# Side-chain swaps in a minibinder for a putative transcriptional regulator

The target is a putative transcriptional regulator from Alphaproteobacteria, or possibly one domain of it.

Target sequence: MPSTTMTIRVSADLKEKLDRLAAETRRSRSFLAEEAVSTYVARELAIVEGVNQGLEDVRQGRTVSHEEALSELASIIDAAERDCP

Starting binder sequence: MNGNKVLTIFAEVMSKGKPRQIIVRIDVAKIIEENKELGVSPREQLRIGIRKAIADADDEDIREYLKTFLAETQ

This is the structural model for those sequences.
């Protein structure tokens, strides 16, 4: 609900490309910039969360060895291929 | 059908002549889902995802581990 403002310095080349994209897609520069940044930030936060989950798995002993991983992977693939029509 | 599809691998590799412990997390179901529209088998969908992870990895030891892992999935 609440919004805020952020100012960034960008290259002239990037600005020109953003202006062109906005014109061609009929969307505002602000919309395109927010969508791009939102997508990037979401991806980066998901990576951080994955690292934290991995560390917690280690603390709780929810890990597998290399050979166990290969065995489990083979089982998952075989099951997925059997479930395909 | 939707069991635990995330593998958290605790492994030891040699890094610059010394052993190093690494943790590699592979979300198998997510990789297959993200690539299922490619018209290839689940095995190939997974291999494509691992190749992407190799290309994106910053850590040389993790990259080399994933290459070994990929080779063993053929």
């Amino acid at each position: 609900m609440p919004s805020t403002t952020m100012t960034i310095r960008v290259s002239a080349d990037l600005k020109e490309k953003l202006d062109r994209l906005a014109a061609e897609t009929r969307r505002s520069r602000s919309f395109l910039a927010e969508e791009a940044v939102s997508t990037y930030v979401a991806r980066e936060l998901a990576i951080v969360e994955g690292v934290n989950q991995g560390l917690e798995d280690v603390r709780q002993g929810r890990t597998v060895s290399h050979e166990e991983a290969l065995s489990e992977l083979a089982s998952i693939i075989d099951a997925a291929e059997r479930d395909c029509p | 059908m939707n069991g635990n599809k995330v593998l958290t691998i605790f492994a030891e590799v040699m890094s610059k002549g010394k052993p190093r412990q690494i943790i590699v997390r592979i979300d198998v179901a997510k990789i297959i889902e993200e690539n299922k529209e490619l018209g290839v088998s689940p095995r190939e969908q997974l291999r494509i995802g691992i190749r992407k992870a190799i290309a994106d990895a910053d850590d040389e030891d993790i990259r080399e581990y994933l290459k070994t892992f990929l080779a063993e999935t053929q």

None of these binders has been made or tested, so every structure and binding effect is a computed prediction.

## The binder's second strand and third helix

In the starting design, which is the first template, binder I23 on the second strand rests against target V58, and binder Y65 on the third helix lies against target H66 and hydrogen bonds to it. True or false: the I23L/Y65F mutant would outperform the template?

False, it is predicted to underperform, and the template stays. The mutant cannot be placed reliably on the target. Losing the tyrosine hydroxyl or moving the branch point at position 23 could be responsible, but the swaps cannot be judged separately.

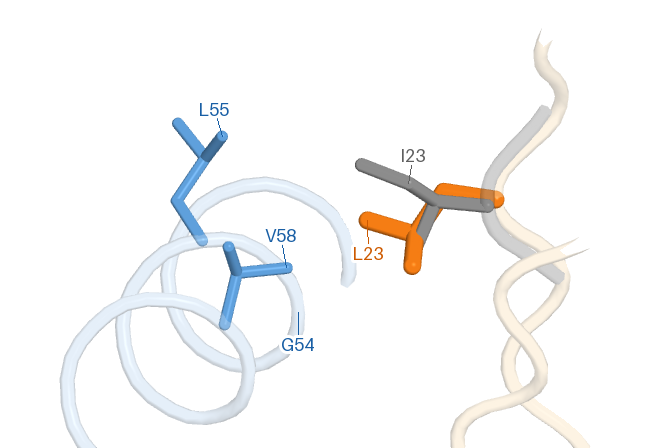
I23L beside target G54, L55 and V58, with the old side chain gray, the new one orange and the target's residues blue. Throughout, dashed lines are the polar contacts of just the one model drawn; a bond that most other predictions lack is treated as absent in the text.

Binder E72, on the third helix, hydrogen bonds to target H66 and leans on target L70. Suppose someone swaps in E72A: would that be an upgrade for binding?

No, the prediction is more of a wash, and the swap is not kept. Alanine loses the hydrogen bond and only grazes L70, which suggests that the glutamate's contacts add little.

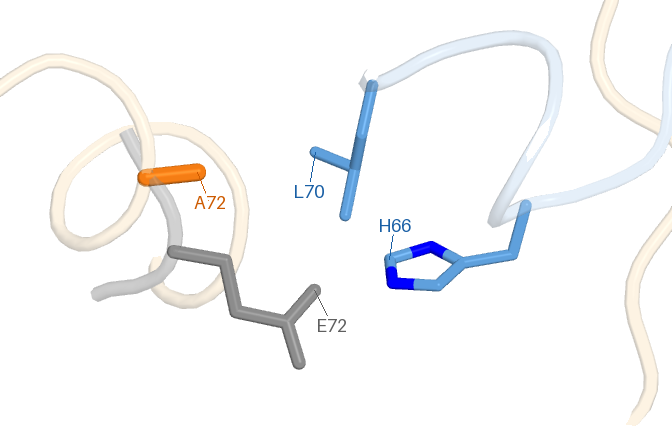
E72A with target H66 and L70.

## Around the second helix and the strands

Binder D58 sits in a loop after the second helix, with no lasting contact to the target. In which direction does D58H shift affinity?

Upward; predicted affinity rises, and this mutant becomes the template. The histidine hydrogen bonds to target E44. A likely reason for the gain is that histidine can donate a hydrogen bond to a carboxylate, whereas aspartate would repel it.

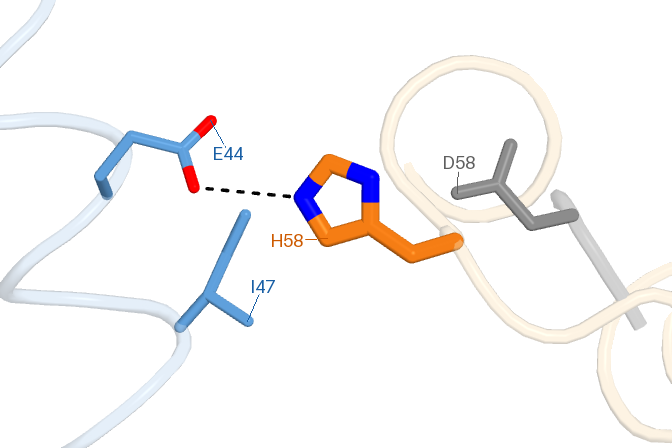
D58H with target E44 and I47.

Binder R25, on the second strand, lies over target G50 and Q53, while binder A55, on the second helix, brushes target R43. Compared with the template, does R25D/A55E have improved binding?

No, predicted binding declines sharply, and both swaps are dropped. No dependable model of the complex emerges. Both swaps add negative charge near a target stretch that carries E44 and D57, so repulsion is plausible, though neither can be singled out.

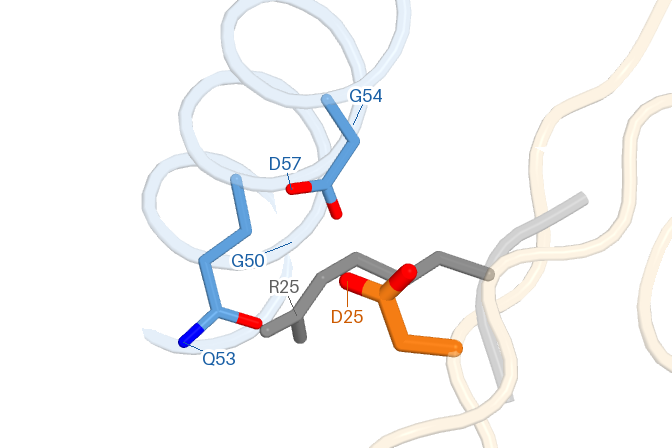
R25D with target G50, Q53, G54 and D57.

Binder F10, on the first strand, touches target T63 and forms a backbone hydrogen bond with target V64. How is binding affected by F10L?

Positively, according to the prediction, so L10 joins H58 in the template. Leucine keeps both interactions, and the contacts therefore do not explain the gain. A smaller hydrophobic side chain may simply sit more comfortably against this target loop.

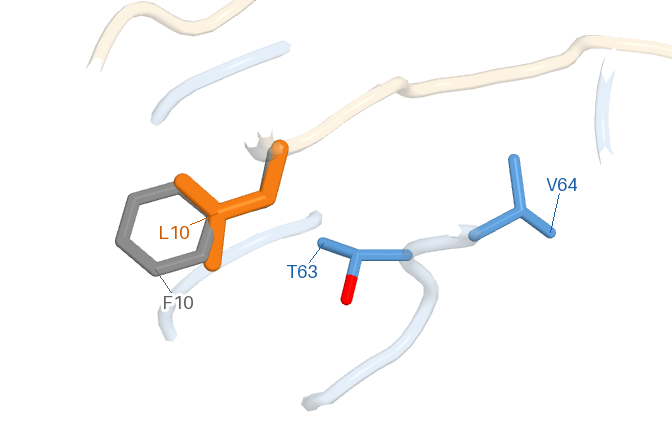
F10L with target T63 and V64.

Binder I23 now covers target G54 and V58. True or false: the I23V mutant would bind better than the template?

False, the two are predicted to tie, and isoleucine stays. Valine reaches the same two residues. It shares isoleucine's branching next to the backbone, which suits a strand, and the extra carbon appears dispensable.

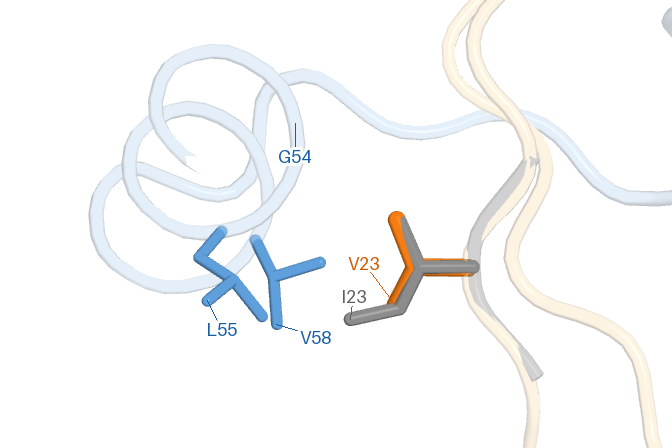
I23V with target G54, L55 and V58.

## The binder's N-terminus and helices

Binder M1, in the opening loop, only skims target D83. Would swapping in M1I be an upgrade?

No, computed binding is about the same, and the template is unchanged. Isoleucine finds no consistent partner on the target, so this end of the chain probably contributes little.

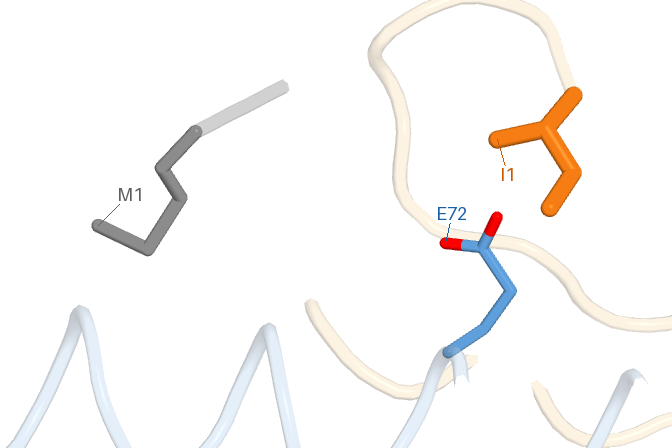
M1I near target E72, with the old binder overlaid on the new pose.

Binder D56, on the second helix, presses against target R43 and forms a salt bridge with it. Binder F69, on the third helix, nestles among target H66, A69, L70 and L73. Which way does D56F/F69L move affinity?

Neither way; affinity is predicted to hold, and the pair is not kept. F56 still touches target R43 without the salt bridge, and L69 just reaches H66 and L70. Binder L7 also loses target A69, and binder L46 loses target L73. Either these contacts matter little, or one swap offsets the other.

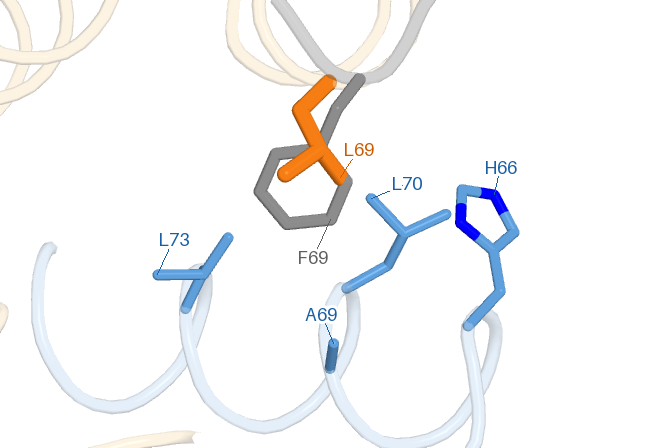
F69L with target H66, A69, L70 and L73.

Binder V6, on the first strand, has no regular target partner, while binder H58 hydrogen bonds to target E44 and rests on target I47. Does V6T/H58D bind better than the template?

No, modelled binding declines, so V6 and H58 remain. Neither new residue engages the target steadily. Binder D56 loses its packing and salt bridge with target R43, although binder R25 gains contact with target G54. The return to aspartate is the likelier cause, since D58H helps on its own, but V6T may contribute.

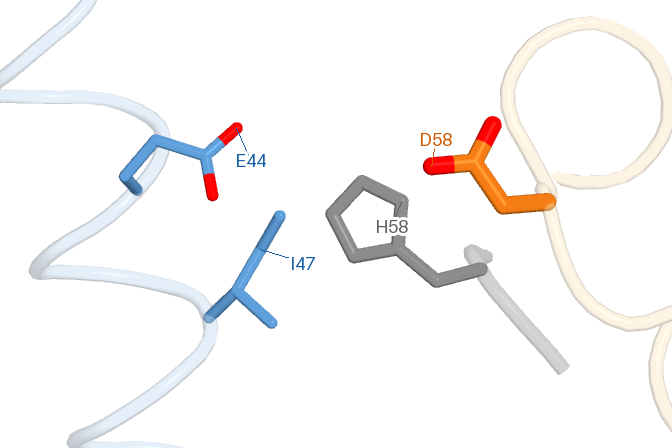
H58D with target E44 and I47.

In the template, binder D56 still lies against target R43 and pairs with its charge. How is binding affected by D56F alone?

It isn't, really, in the prediction, and aspartate stays. Phenylalanine keeps the contact but gives up the salt bridge. An aromatic ring can interact favorably with arginine and may compensate, or the salt bridge may be worth little.

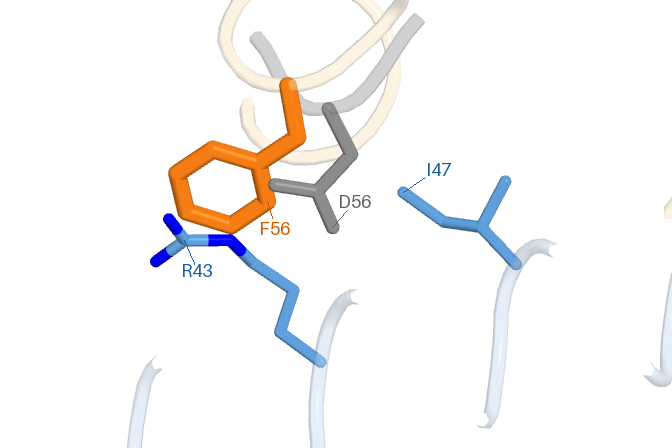
D56F with target R43 and I47.

Binder I32, on the first helix, scarcely reaches target I76, and binder F69 contacts target H66, A69, L70 and L73. True or false: I32F/F69I would outperform the template?

True, it is predicted to do so, and both swaps enter the template. F32 sits against target I76 and A80, while I69 only brushes H66, L70 and L73. Binder L7 loses target A69, binder V28 loses target L73, and binder E72 loses its hydrogen bond to target H66. The larger side chain at position 32 plausibly covers more of the target's hydrophobic helix face, but neither swap is tried alone, so the credit belongs to the pair.

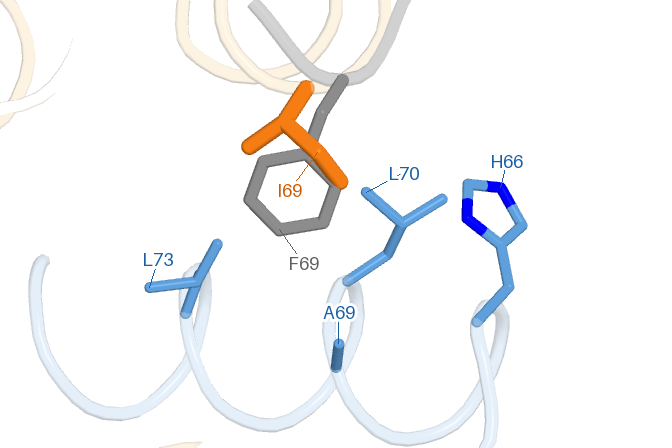
F69I with target H66, A69, L70 and L73.

## The second strand and third helix, revisited

In this template, binder I23 again lies on target G54 and V58. Suppose I23V is swapped in here: is that an upgrade?

No, it is another predicted wash, and I23 is retained. Valine holds both contacts, and binder P42 picks up target C84. Ties in two backgrounds suggest that either side chain covers this patch adequately.

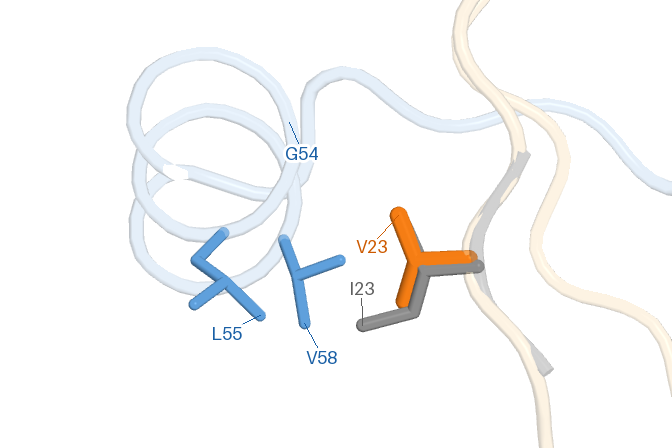
I23V beside target G54, L55 and V58.

Binder E72 now only leans on target L70. In which direction would E72R shift affinity?

In neither; expected affinity is unchanged, and the swap is left out. Arginine also leans on L70, while binder P42 gains target C84 and binder R43 gains a salt bridge to target E81. With alanine and arginine each matching glutamate, charge at this position seems unimportant.

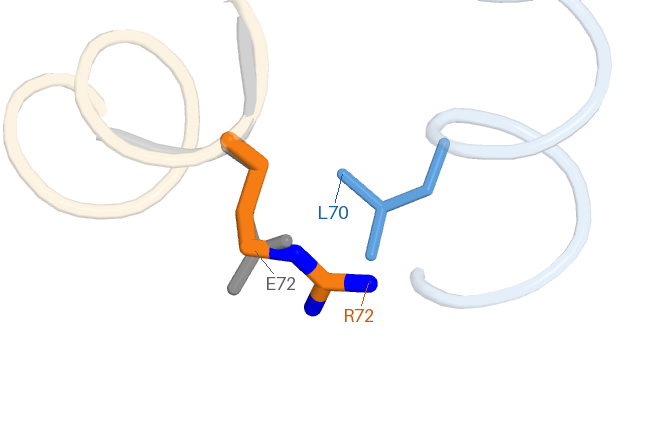
E72R with target L70.

Binder R25 lies along target Q53, hydrogen bonds to it and forms a salt bridge with target D57. Compared with the template, is binding improved in the R25L mutant?

No, predicted binding falls steeply, and arginine stays. The mutant's position on the target is too uncertain to read contacts from. Leucine can supply neither the hydrogen bond nor the salt bridge, so this site probably needs a long, positive side chain, which also fits the R25D/A55E result.

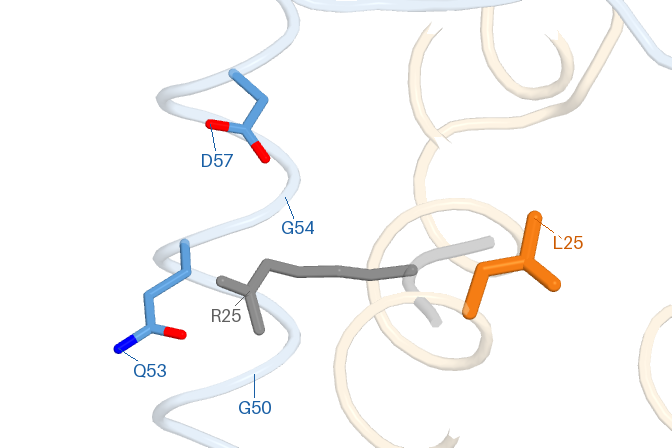
R25L with target G50, Q53, G54 and D57, the mutant overlaid on the earlier design's pose.

## The first strand and second helix

Binder I9 touches target A69 and sits between the two residues whose backbones bond to target V64. How does I9Y affect binding?

Negatively, and by a large predicted margin, so it is not kept. Tyrosine contacts target V64, H66 and A69, binder L7 regains target A69, and binder I23 gains target L55. However, binder L10 loses its backbone hydrogen bond to V64, and binder F32 loses target A80. The bulky ring seems to pry the strand away, at a cost that extra packing cannot repay.

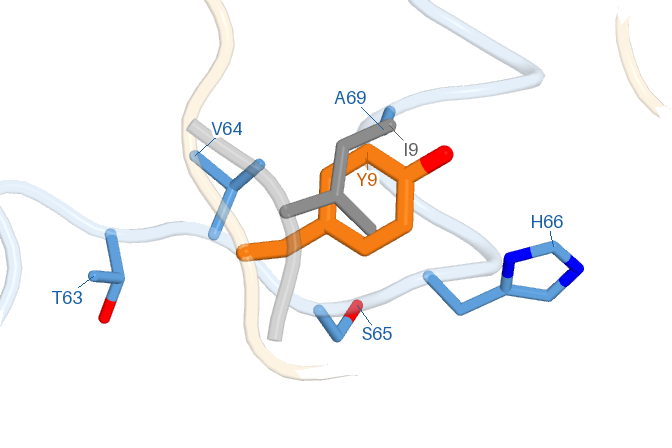
I9Y with target T63, V64, S65, H66 and A69.

Binder T8 fits against target G54, D57 and T63, hydrogen bonds to D57 and pairs its backbone with target V64. True or false: T8R would outperform the template?

False, it is predicted to fall far short, and threonine stays. Arginine keeps the backbone bond, touches target D57, R62 and T63, and forms a salt bridge with D57, but it comes close to the positive R62. Binder R25 loses its own bridge to D57, binder D56 loses target I47, and binder H58 trades its hydrogen bond with target E44 for one with target R43. Charge repulsion and competition for D57 are the likely costs.

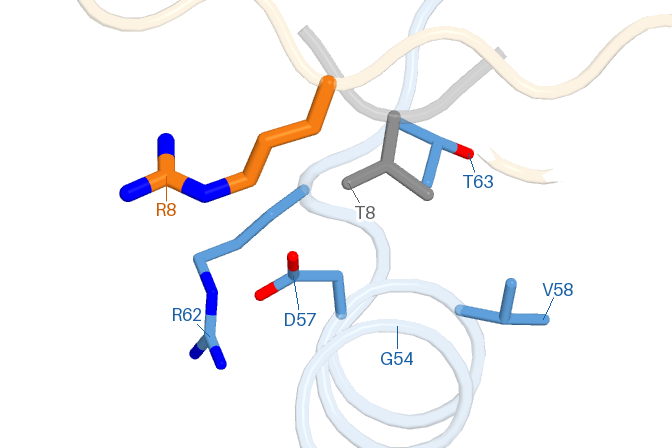
T8R with target G54, D57, V58, R62 and T63.

Binder D56, on the second helix, now rests on target R43 and I47. If someone swaps in D56P, is that an upgrade?

No, it is a predicted downgrade, and the template stands. Proline keeps the contact with target R43 but not I47. Since phenylalanine is tolerated here in an earlier template, the trouble probably lies in the backbone: proline lacks an amide hydrogen and may distort the helix just ahead of binder H58.

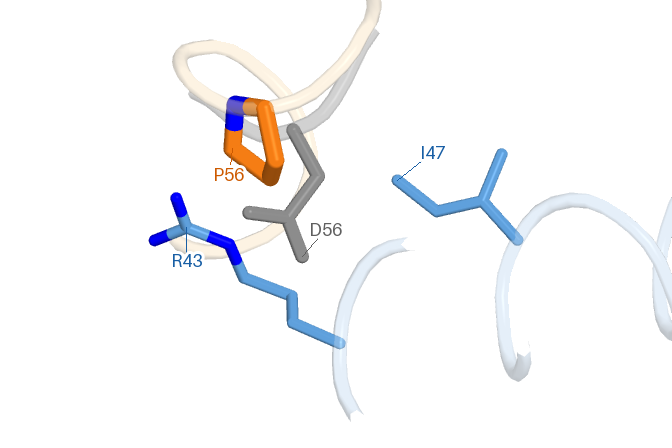
D56P with target R43 and I47.

## The whole interface

The best design of the series carries F10L/I32F/D58H/F69I. It is predicted to bind far better than the starting design, and its interface is modelled with confidence.

Its sequence: MNGNKVLTILAEVMSKGKPRQIIVRIDVAKIFEENKELGVSPREQLRIGIRKAIADAHDEDIREYLKTILAETQ

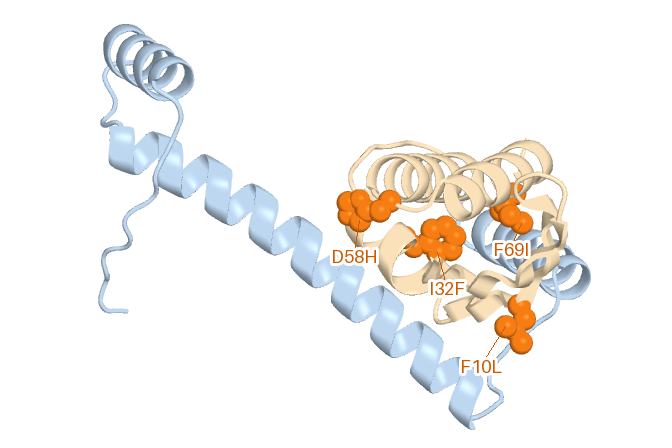
The whole complex, with the target pale blue, the binder pale orange and the side chains of F10L/I32F/D58H/F69I as orange spheres.

What does this target want from a binder?

The predictions favor a first strand whose backbone pairs with target V64 through binder positions 8 and 10. Modest side chains suit it: threonine at 8 to hydrogen bond with target D57, isoleucine at 9 and leucine at 10. On the second strand, they favor arginine at 25 for target Q53 and D57, and isoleucine or valine at 23 over target G54 and V58.

On the flanks, they favor histidine at binder position 58, facing target E44 and I47, and hydrophobic cover for target L73, I76, I77 and A80. Binder V28, F32, P42 and L46 provide that cover, with F32 supported only in combination with I69. Binder Y65 keeps its hydrogen bond to target H66, though its separate worth is untested, and binder positions 1 and 72 look permissive.

The predictions argue against removing the binder's arginine at 25, adding a long positive side chain at 8, crowding 9 with an aromatic ring, or placing an acid at 58 or a proline at 56.